# Designing a minibinder against ArdA, a few mutations at a time

A phenylalanine sits on a helix of the antirestriction protein ArdA from Trinickia soli, with an aspartate on one side and a tyrosine on the other. That mix of aromatic rings and negative charge recurs across the site where our 66-residue minibinder is modelled.

The target sequence, which may be one domain of the protein: MNTYCACPYNLDAVGFCFGTFDEYLQRAAACADSFGNVVEEFEIQFIDGDAADAQLFAAFGVDQAGLSAWFDRVEDLRSEVKAAAFYLASRCGQTVGDAIDNAEDVIIRKGELADAAAEQFDDFYSDLPRGVRMYVDIEAYARDCRLSGDLDEFEFAGQAYTVLNANEC

The starting binder: MSKRERKRKRRRRRALRRIIVNLRRSFREAGLDPDNPRAREILRELLEVLASDDEEYEEALELVKQ

Here is the predicted structure of the unmutated complex.
């Protein structure tokens, strides 16, 4: 469960923490200045929670205007989809909206590039004749995949991931 | 063809090209000239088995030709 804080830009008002968008709406509506006027503008901070969400929230630069979309479209995504969205925004330079929209098109695998390359080779070419397979240098294959940009390794939330369609991102 | 199948086909096509380059390099390192006619025929025959269509075959074949 994630904890967020809404910090009023108005110094006469007291900030509050929240865990859900409904809780944010409720507490924001009750936040008033010394004149009793509802405070409308807040700085939003990720305080504590899931490490992947903390990293993604920061990478997306989530602010008050983006908070609804964060809860509606992002927070409940599977971890691999979050990693893909992070990759698209951070490594590929996509806007946050595009990264969210395109995350499902990223073919991603947990683990390091060398392991991903070996797995891909086995998946595609298990039927290679044995006499030919002895000439395949898997380490060199993985290195070629890295240098060409066919595969791309990145870290997200302390976990290595490899994108298998990196040249399409 | 589905979106997933198209993505897999593109990945396989790129991988095939990398495998041909890898095999040619390994032949060379083992003392086998990858450019002699016999080595090229072996690689061409392999492409006939591994390539999934004519486009994939022709793209990889360029890596085998002189």
């Amino acid at each position: 469960m994630n904890t967020y804080c809404a910090c009023p830009y108005n110094l006469d008002a007291v900030g509050f923490c929240f865990g859900t968008f409904d809780e944010y709406l409720q507490r924001a509506a009750a936040c008033a200045d010394s004149f009793g006027n509802v405070v409308e503008e807040f700085e939003i901070q990720f305080i504590d929670g899931d490490a992947a969400d903390a990293q993604l929230f920061a990478a997306f630069g989530v602010d008050q205007a983006g908070l609804s979309a964060w809860f509606d479209r992002v927070e409940d995504l599977r971890s691999e989809v979050k990693a893909a969205a992070f990759y698209l925004a951070s490594r590929c330079g996509q806007t946050v909206g595009d990264a969210i929209d395109n995350a499902e098109d990223v073919i991603i695998r947990k683990g390091e590039l060398a392991d991903a390359a070996a797995e891909q080779f086995d998946d595609f070419y298990s039927d290679l004749p044995r006499g030919v397979r002895m000439y395949v240098d898997i380490e060199a294959y993985a290195r070629d995949c890295r240098l060409s940009g066919d595969l791309d390794e990145f870290e997200f939330a302390g976990q290595a991931y490899t994108v298998l369609n990196a040249n399409e991102c | 063809m589905s979106k997933r199948e198209r993505k897999r086909k593109r990945r396989r096509r790129r991988a095939l090209r990398r495998i041909i380059v890898n095999l040619r390099r390994s032949f060379r390192e083992a003392g086998l000239d990858p450019d002699n006619p016999r080595a090229r025929e072996i690689l061409r025959e392999l492409l006939e088995v591994l390539a999934s269509d004519d486009e994939e075959y022709e793209e990889a074949l360029e890596l085998v030709k002189q």

The phenylalanine is Phe124. Every residue numbered above 100 belongs to the target, and all lower numbers belong to the binder. The binder's first helix runs along the site, with arginines and lysines facing acidic groups and hydrophobic side chains meeting Tyr125 and Tyr135. Its second helix touches the loop around Leu128.

No experiment stands behind these structures or binding outcomes; all are predictions. A script picks the mutations, and each variant is built on and compared with the parent, the best design so far.

## Arg14Lys/Ala30Ser/Leu50Phe

With Arg14Lys/Ala30Ser/Leu50Phe, predicted binding comes out weaker than for the parent. On the first helix, Lys14 forms a salt bridge with Asp150 but gives up arginine's bridge to Glu168, and Ser30 makes no lasting contact. On the second, Phe50 adds Asp127 to its neighbours Tyr125 and Leu128. Far away, Lys3 and Lys7 lose contacts with Asp105, so the gain at one end may come at the other's expense.

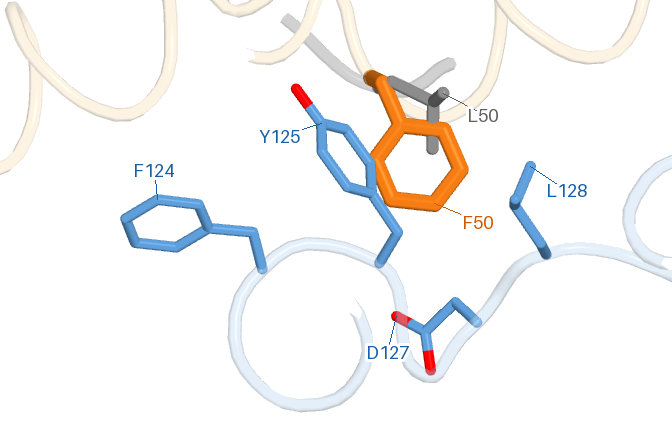
Leu50Phe beside Tyr125, Asp127 and Leu128, with the old side chain in gray, the new one in orange and target residues in blue. Each close-up shows one of several predicted models, with close polar atoms joined by dashes; the text follows the consensus of the predictions, so the two can differ.

## Arg12Ile/Arg14Gln/Ile19Trp

The Arg12Ile/Arg14Gln/Ile19Trp variant's predicted affinity sinks far below the parent's, and no reliable complex emerges. In the parent, Arg12 hydrogen-bonds to the Phe124 backbone, Arg14 pairs with Glu168, and Ile19 nestles among Phe121, Tyr125 and Tyr141. Two positive charges disappear, and tryptophan may be too large for that aromatic cluster.

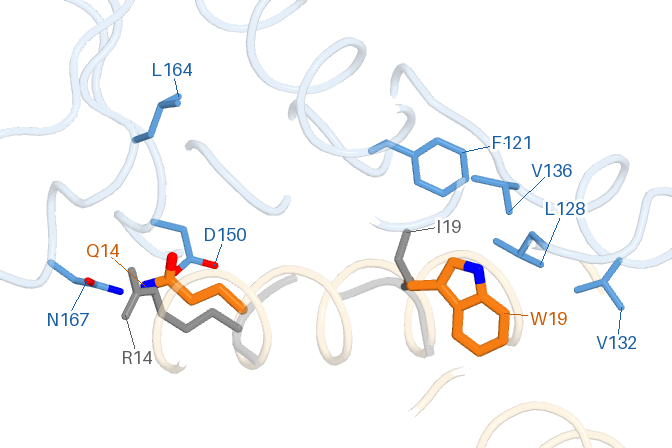
Ile19Trp and Arg14Gln laid onto the parent's pose, with Phe121, Val136, Asp150 and Asn167.

## Lys3Met/Arg11Gln/Ala30Gly

The model suggests that Lys3Met/Arg11Gln/Ala30Gly leaves affinity much lower than before, with no trustworthy placement of the binder. Methionine cannot replace Lys3's salt bridge to Asp105, and glycine tends to loosen a helix. Glutamine may also be too short to stand in for Arg11, which lies against Ile107, Phe124, Leu164 and Asn165.

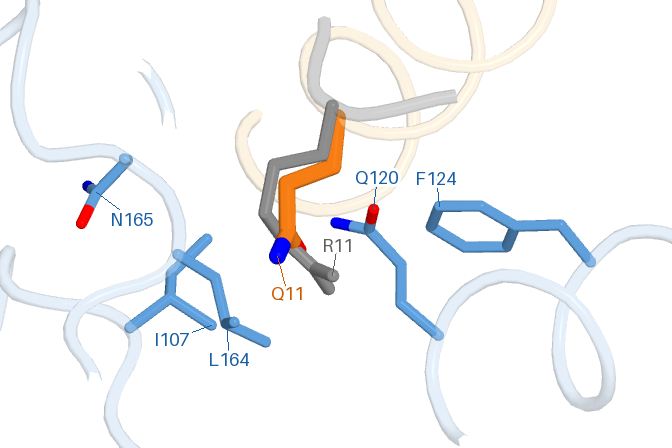
Arg11Gln among Ile107, Phe124, Leu164 and Asn165.

## Lys3Phe/Arg11Lys

Adding Lys3Phe/Arg11Lys is expected to make binding far weaker, and again the binder's position is uncertain. Lysine keeps the charge at position 11 but lacks arginine's flat guanidinium group, which may matter for packing near Phe124. The Lys3 bridge to Asp105 is removed here too, so the two effects cannot be separated.

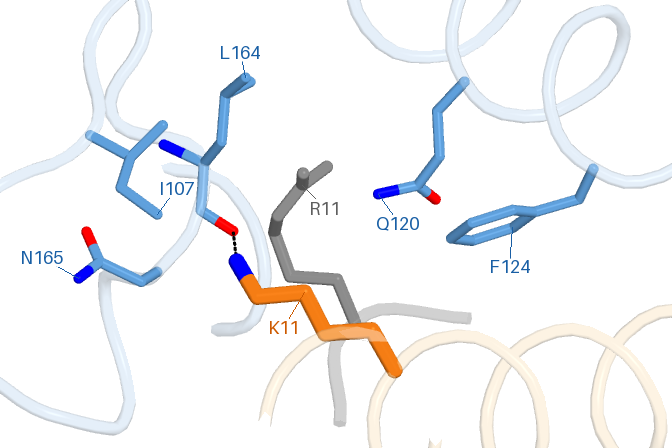
Arg11Lys with Ile107, Gln120, Phe124 and Leu164.

## Arg10Tyr/Ala15Ile/Phe27Leu

For the binder carrying Arg10Tyr/Ala15Ile/Phe27Leu, the modelled association is disfavored relative to the parent. Tyr10 abandons the salt bridge to Glu168 and finds no stable replacement. Ile15 touches Gln120 as well as Phe124, while Leu27 stays against Tyr135. Arg4 picks up Asp105 as Lys3 and Lys7 lose contacts with it, suggesting that the start of the helix has shifted.

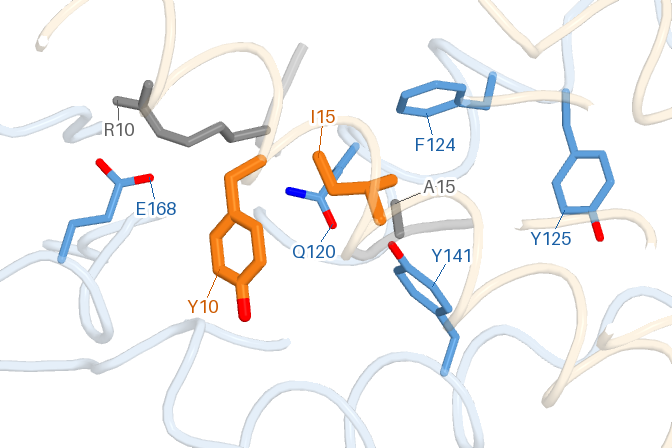
Ala15Ile and Arg10Tyr with Gln120, Phe124 and Glu168.

## Arg12Gln/Arg25His

With Arg12Gln/Arg25His, computed binding comes out much weaker than for the parent, without a dependable bound structure. Arg12 rests on Phe124 and Tyr125 in the parent, and Arg25 forms a salt bridge with Asp144. Both replacements are shorter and largely uncharged, so lost reach and weaker attraction to an acidic target are both plausible causes.

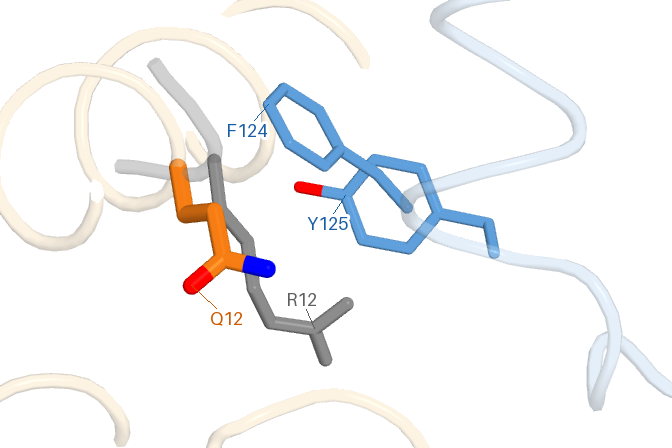
Arg12Gln next to Phe124 and Tyr125.

## Asn22His/Leu23Tyr/Arg25Lys

The Asn22His/Leu23Tyr/Arg25Lys variant's predicted affinity falls well below the parent's, and the model cannot settle on a pose. Asn22 normally hydrogen-bonds to the Asp137 backbone, while Leu23 fits against Val132, Tyr135 and Val136. Two rings may crowd this close approach, even though Lys25 preserves the charge that faced Asp144.

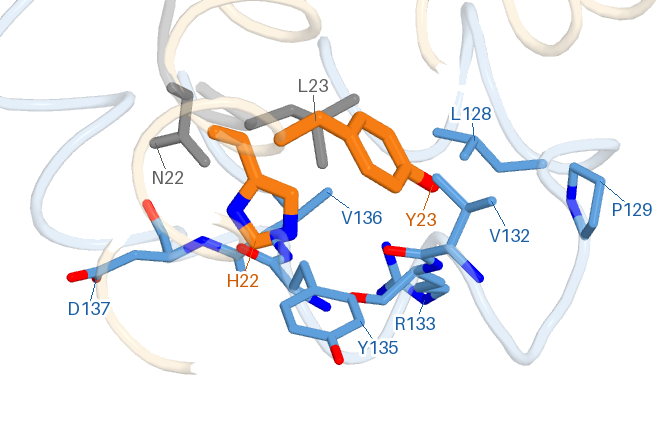
Leu23Tyr and Asn22His overlaid on the parent's pose, near Val132, Tyr135, Val136 and Asp137.

## Arg10Gln/Arg18Glu/Leu23Tyr

The model suggests that Arg10Gln/Arg18Glu/Leu23Tyr leaves affinity far lower than before, with no convincing complex. The parent's Arg18 lies along Tyr141 and Asp144, hydrogen-bonds to Ser148 and pairs with Asp150. A glutamate there would probably be repelled by both aspartates. The variant also removes the charge facing Glu168 and repeats the bulky Tyr23.

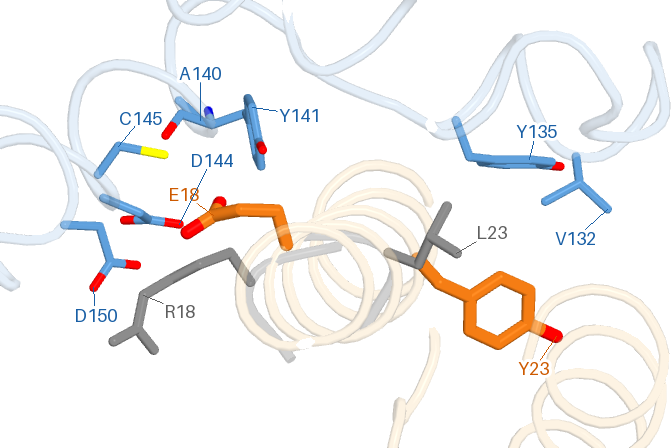
Arg18Glu and Leu23Tyr placed on the parent's pose, with Tyr135, Tyr141, Asp144 and Asp150.

## Arg18Ile/Ile19Leu/Ala30Glu

Adding Arg18Ile/Ile19Leu/Ala30Glu should make binding tighter, by prediction. Ile18 gives up the bonds to Ser148 and Asp150 and instead sits against Tyr141 and Cys145, which suggests that this spot welcomes a hydrophobic side chain despite its acidic rim. Leu19 keeps only Tyr125 of isoleucine's partners, while Glu30 leans on Tyr135, which alanine only grazed. No single mutation can claim the gain, and all three pass into the new parent.

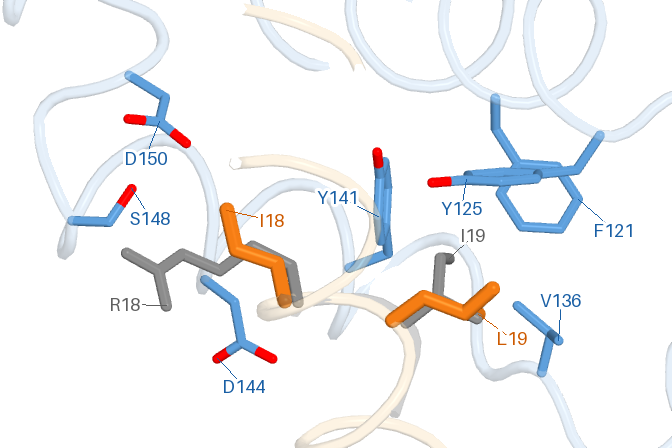
Arg18Ile and Ile19Leu with Tyr125, Tyr141, Ser148 and Asp150.

## Arg8Leu/Arg12Phe/Leu19Val

For the binder carrying Arg8Leu/Arg12Phe/Leu19Val, predicted association is strongly disfavored relative to the parent, and the pose is unreliable. Leucine cannot keep Arg8's salt bridge to Asp123, phenylalanine puts a rigid ring where Arg12 met Phe124, and valine may fall short of Tyr125. Simply making this face greasier does not appear to suit the target.

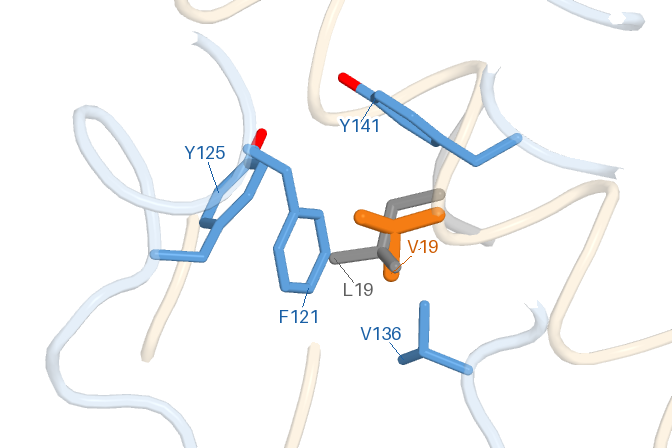
Leu19Val superimposed on the parent's pose, among Phe121, Tyr125, Val136 and Tyr141.

## Ala15Ser/Leu23Ile/Glu29Ala

With Ala15Ser/Leu23Ile/Glu29Ala, predicted binding comes out about equal to the parent's. Ser15 stays against Phe124 and adds hydrogen bonds to Tyr125 and Tyr141, while Ala29 removes a negative charge near Asp137. However, Ile23 keeps Val136 and loses Val132 and Tyr135, and Arg12's backbone bond to Tyr125 goes. The gains and losses may cancel, and the parent stays.

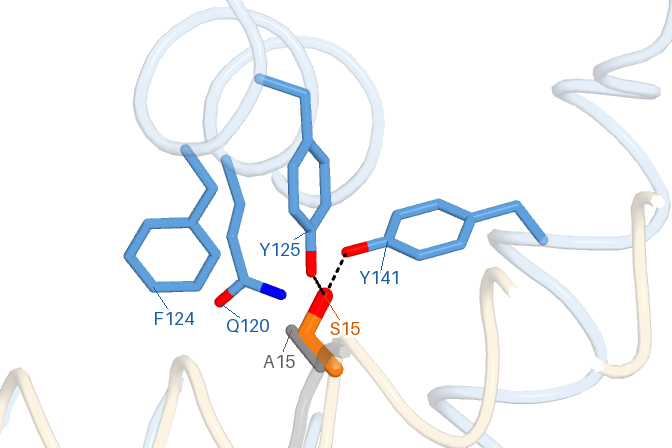
Ala15Ser with Phe124, Tyr125 and Tyr141.

## Arg10His/Arg12Pro/Leu16Phe

The Arg10His/Arg12Pro/Leu16Phe variant's modelled affinity sinks far below the parent's. His10 loses Glu168, and Phe16 only brushes Tyr125, where leucine had both packing and a backbone hydrogen bond. Pro12 still touches Phe124, but proline lacks the backbone hydrogen that a helix needs. A distorted helix could explain why Lys3 and Lys7 lose their bridges to Asp105, and Arg8 its bridge to Asp123.

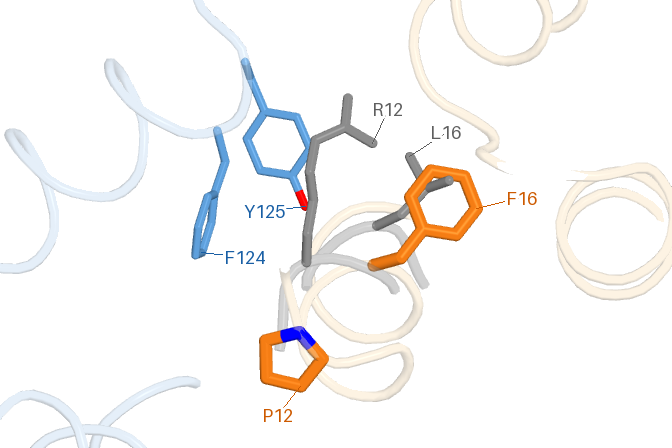
Arg12Pro and Leu16Phe near Phe124 and Tyr125, with the parent laid onto the variant's pose.

## Arg12Met/Ala15Ser/Ile42Val

The model suggests that Arg12Met/Ala15Ser/Ile42Val leaves affinity higher than before, making this the new parent. Met12 loses the backbone bond to Tyr125 but keeps a flexible, unbranched chain against Phe124. Ser15 again hydrogen-bonds to Tyr125 and Tyr141, Arg11 again reaches Gln120, and Val42 on the second helix just grazes Val132. This time serine arrives with Leu23 intact, which may let its bonds pay off, though its own contribution is not isolated.

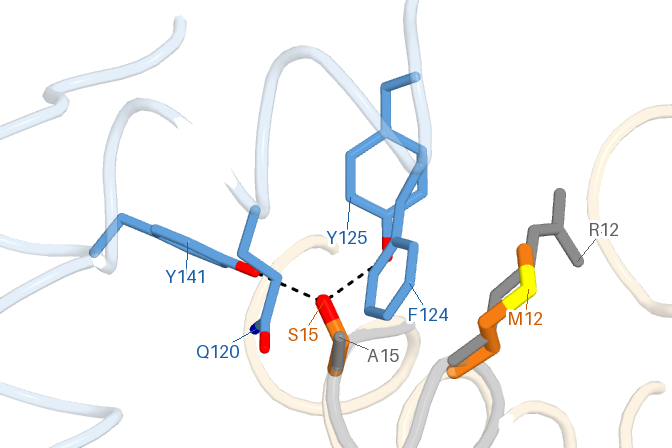
Ala15Ser and Arg12Met with Gln120, Phe124, Tyr125 and Tyr141.

## Arg14Gln/Ile18Val/Glu30Asp

Adding Arg14Gln/Ile18Val/Glu30Asp is predicted to make binding much weaker. Each side chain gets shorter. Gln14 still touches Asp150 but loses the salt bridges to it and to Glu168, and Val18 no longer reaches Cys145. Asp30 stays on Tyr135, so the lost charge and thinner packing are the likelier causes.

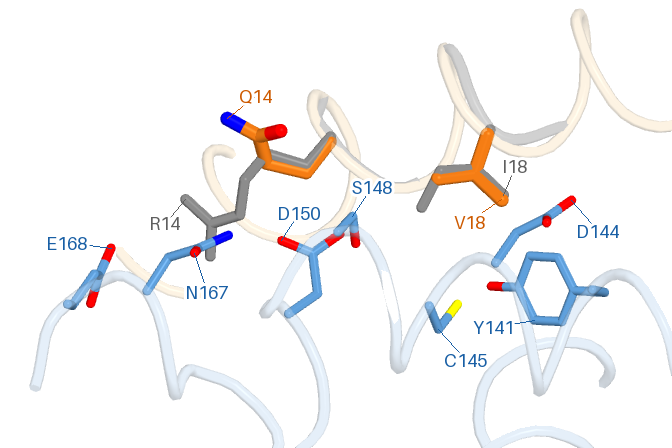
Ile18Val and Arg14Gln with Tyr141, Cys145, Asp150 and Glu168.

## Lys3Arg/Arg25Tyr/Val42Ala

For the binder carrying Lys3Arg/Arg25Tyr/Val42Ala, the computed association is less favorable than for the parent. Arg3 preserves the bridge to Asp105, whereas Tyr25 and Ala42 make no consistent contact. Replacing Arg25 removes a like-charge encounter with Arg143, but also the salt bridge to Asp144, which may be worth more.

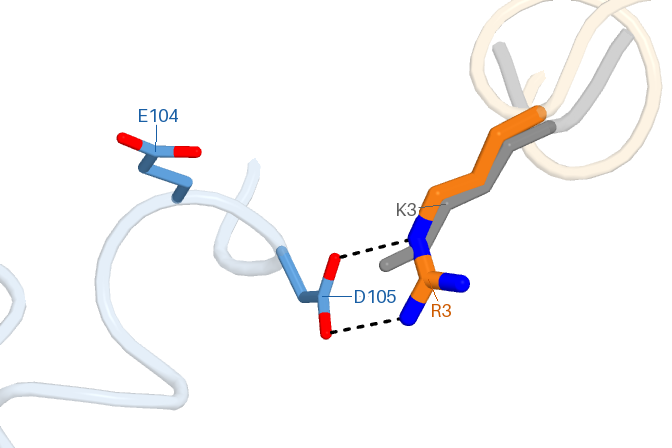
Lys3Arg beside Glu104 and Asp105.

## Met12Lys/Arg40Gln

With Met12Lys/Arg40Gln, predicted binding comes out weaker than for the parent. Lys12 rests on Phe124 just as methionine does, and position 40 on the second helix has no steady partner before or after. A few contacts even appear elsewhere, including Leu46 with Val132, so the contacts do not explain the decline.

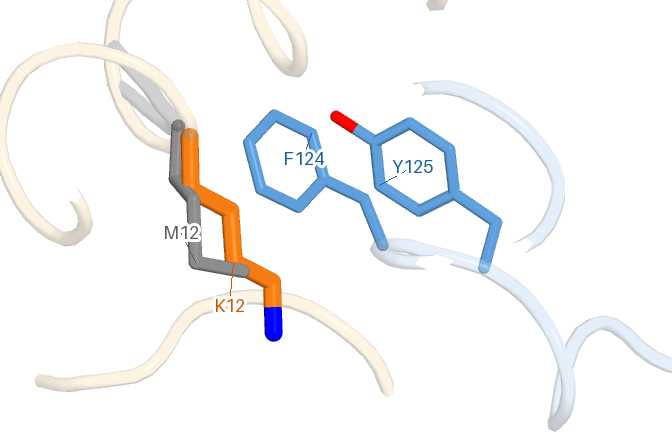
Met12Lys next to Phe124 and Tyr125.

## Glu45Gln/Leu50Ala

The Glu45Gln/Leu50Ala variant's predicted affinity rises above the parent's, and both second-helix mutations are carried forward. Gln45 settles against Val132, which glutamate did not steadily touch, and little Ala50 still meets Tyr125. Val42 gains packing on Val132 and Leu19 on Phe121, although Leu23 slips off Val132 and Val136 and Ser15 loses its backbone bond to Tyr125. Less negative charge and less bulk may let the second helix sit more comfortably.

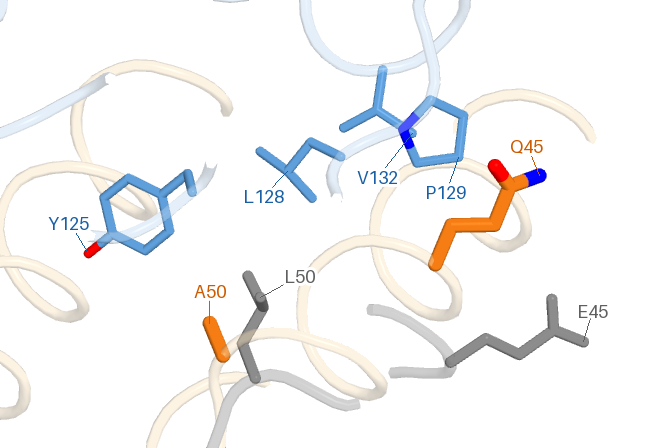
Leu50Ala and Glu45Gln with Tyr125, Leu128, Pro129 and Val132.

## Leu19Tyr/Leu23Glu/Gln45Leu

The model suggests that Leu19Tyr/Leu23Glu/Gln45Leu leaves affinity much lower than before, with no credible binding position. Leu19 now fits among Phe121, Tyr125 and Val136, where tyrosine may lack room. Glu23 would bring a charge to the hydrophobic patch at Tyr135. Whether leucine could replace Gln45 against Val132 remains unclear.

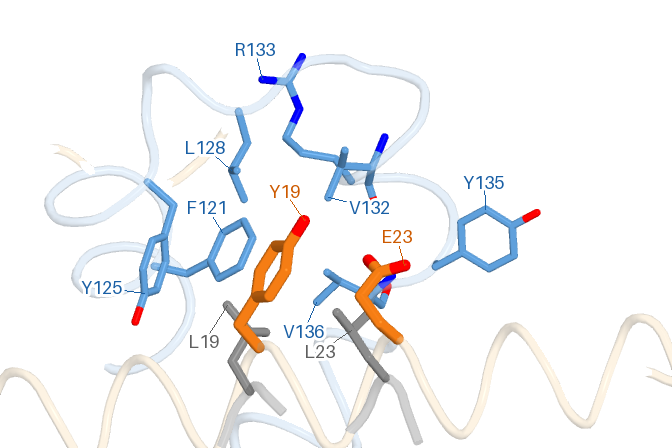
Leu19Tyr and Leu23Glu mapped onto the parent's pose, with Phe121, Tyr125, Tyr135 and Val136.

## Arg11Asn/Leu23Val/Gln45Ala

Adding Arg11Asn/Leu23Val/Gln45Ala is expected to make binding far weaker. Asn11 hydrogen-bonds to the Leu164 backbone but gives up arginine's bond to Gln120 and its packing against Ile107, Phe124, Leu164 and Asn165. Val23 keeps Tyr135, while Ala45 only skims Leu128 and Val132. The largest visible loss is at position 11, making it the leading suspect.

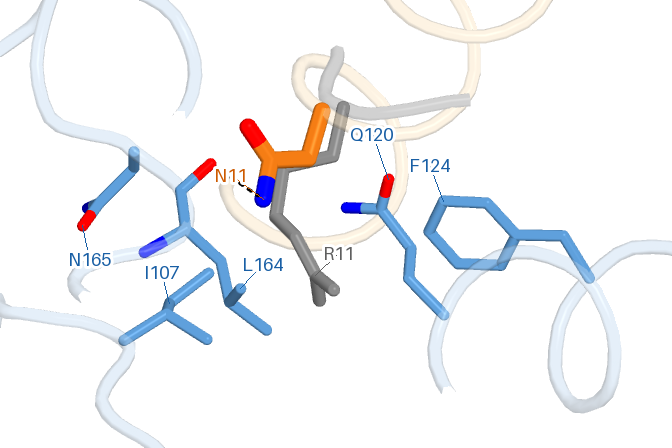
Arg11Asn among Ile107, Gln120, Phe124, Leu164 and Asn165.

## What ArdA wants from a binder

The best design is the Glu45Gln/Leu50Ala variant, which also inherits Arg12Met/Ala15Ser/Arg18Ile/Ile19Leu/Ala30Glu/Ile42Val. Its interface is modelled with confidence, and its predicted binding is far better than the starting design's.

Its sequence: MSKRERKRKRRMRRSLRILIVNLRRSFREEGLDPDNPRAREVLRQLLEVAASDDEEYEEALELVKQ

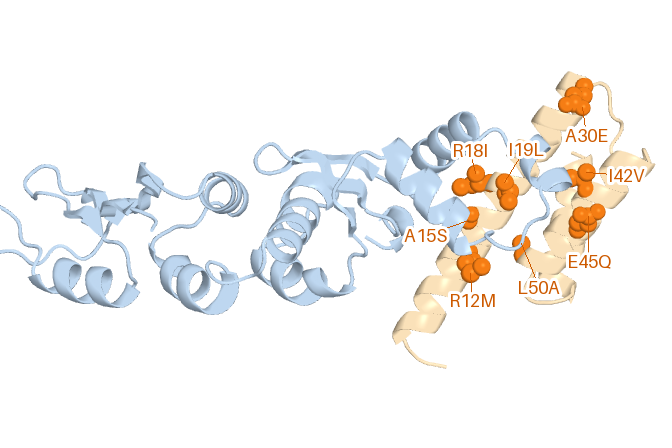
The whole complex, with the target in pale blue, the binder in pale orange and side chains that differ from the start as orange spheres.

The predictions favor positive charges along the binder's first helix: Lys3 and Lys7 for Asp105, Arg8 for Asp123, Arg10 for Glu168, Arg14 for Asp150 and Arg25 for Asp144. They also favor arginine at position 11, apparently for its reach and shape. Every variant replacing it fares far worse, although each carries other mutations too.

Among the target's aromatic rings, the preference is for side chains of carefully matched size. That means flexible Met12 on Phe124, small Ser15 bonding to Tyr125 and Tyr141, and Ile18 against Tyr141 and Cys145, with medium aliphatic residues at 19 and 23. Farther along, Asn22 and Ser26 bond to the target's backbone, while Phe27, Glu30 and Leu32 gather around Tyr135. On the second helix, the predictions favor Val42 and neutral Gln45 against Val132, with small Ala50 at Tyr125.

The changes to avoid, as far as these combined mutations can tell, are large rings at 19 or 23, acidic residues at 18 or 23, proline in the first helix, and giving up a salt bridge without gaining packing in return.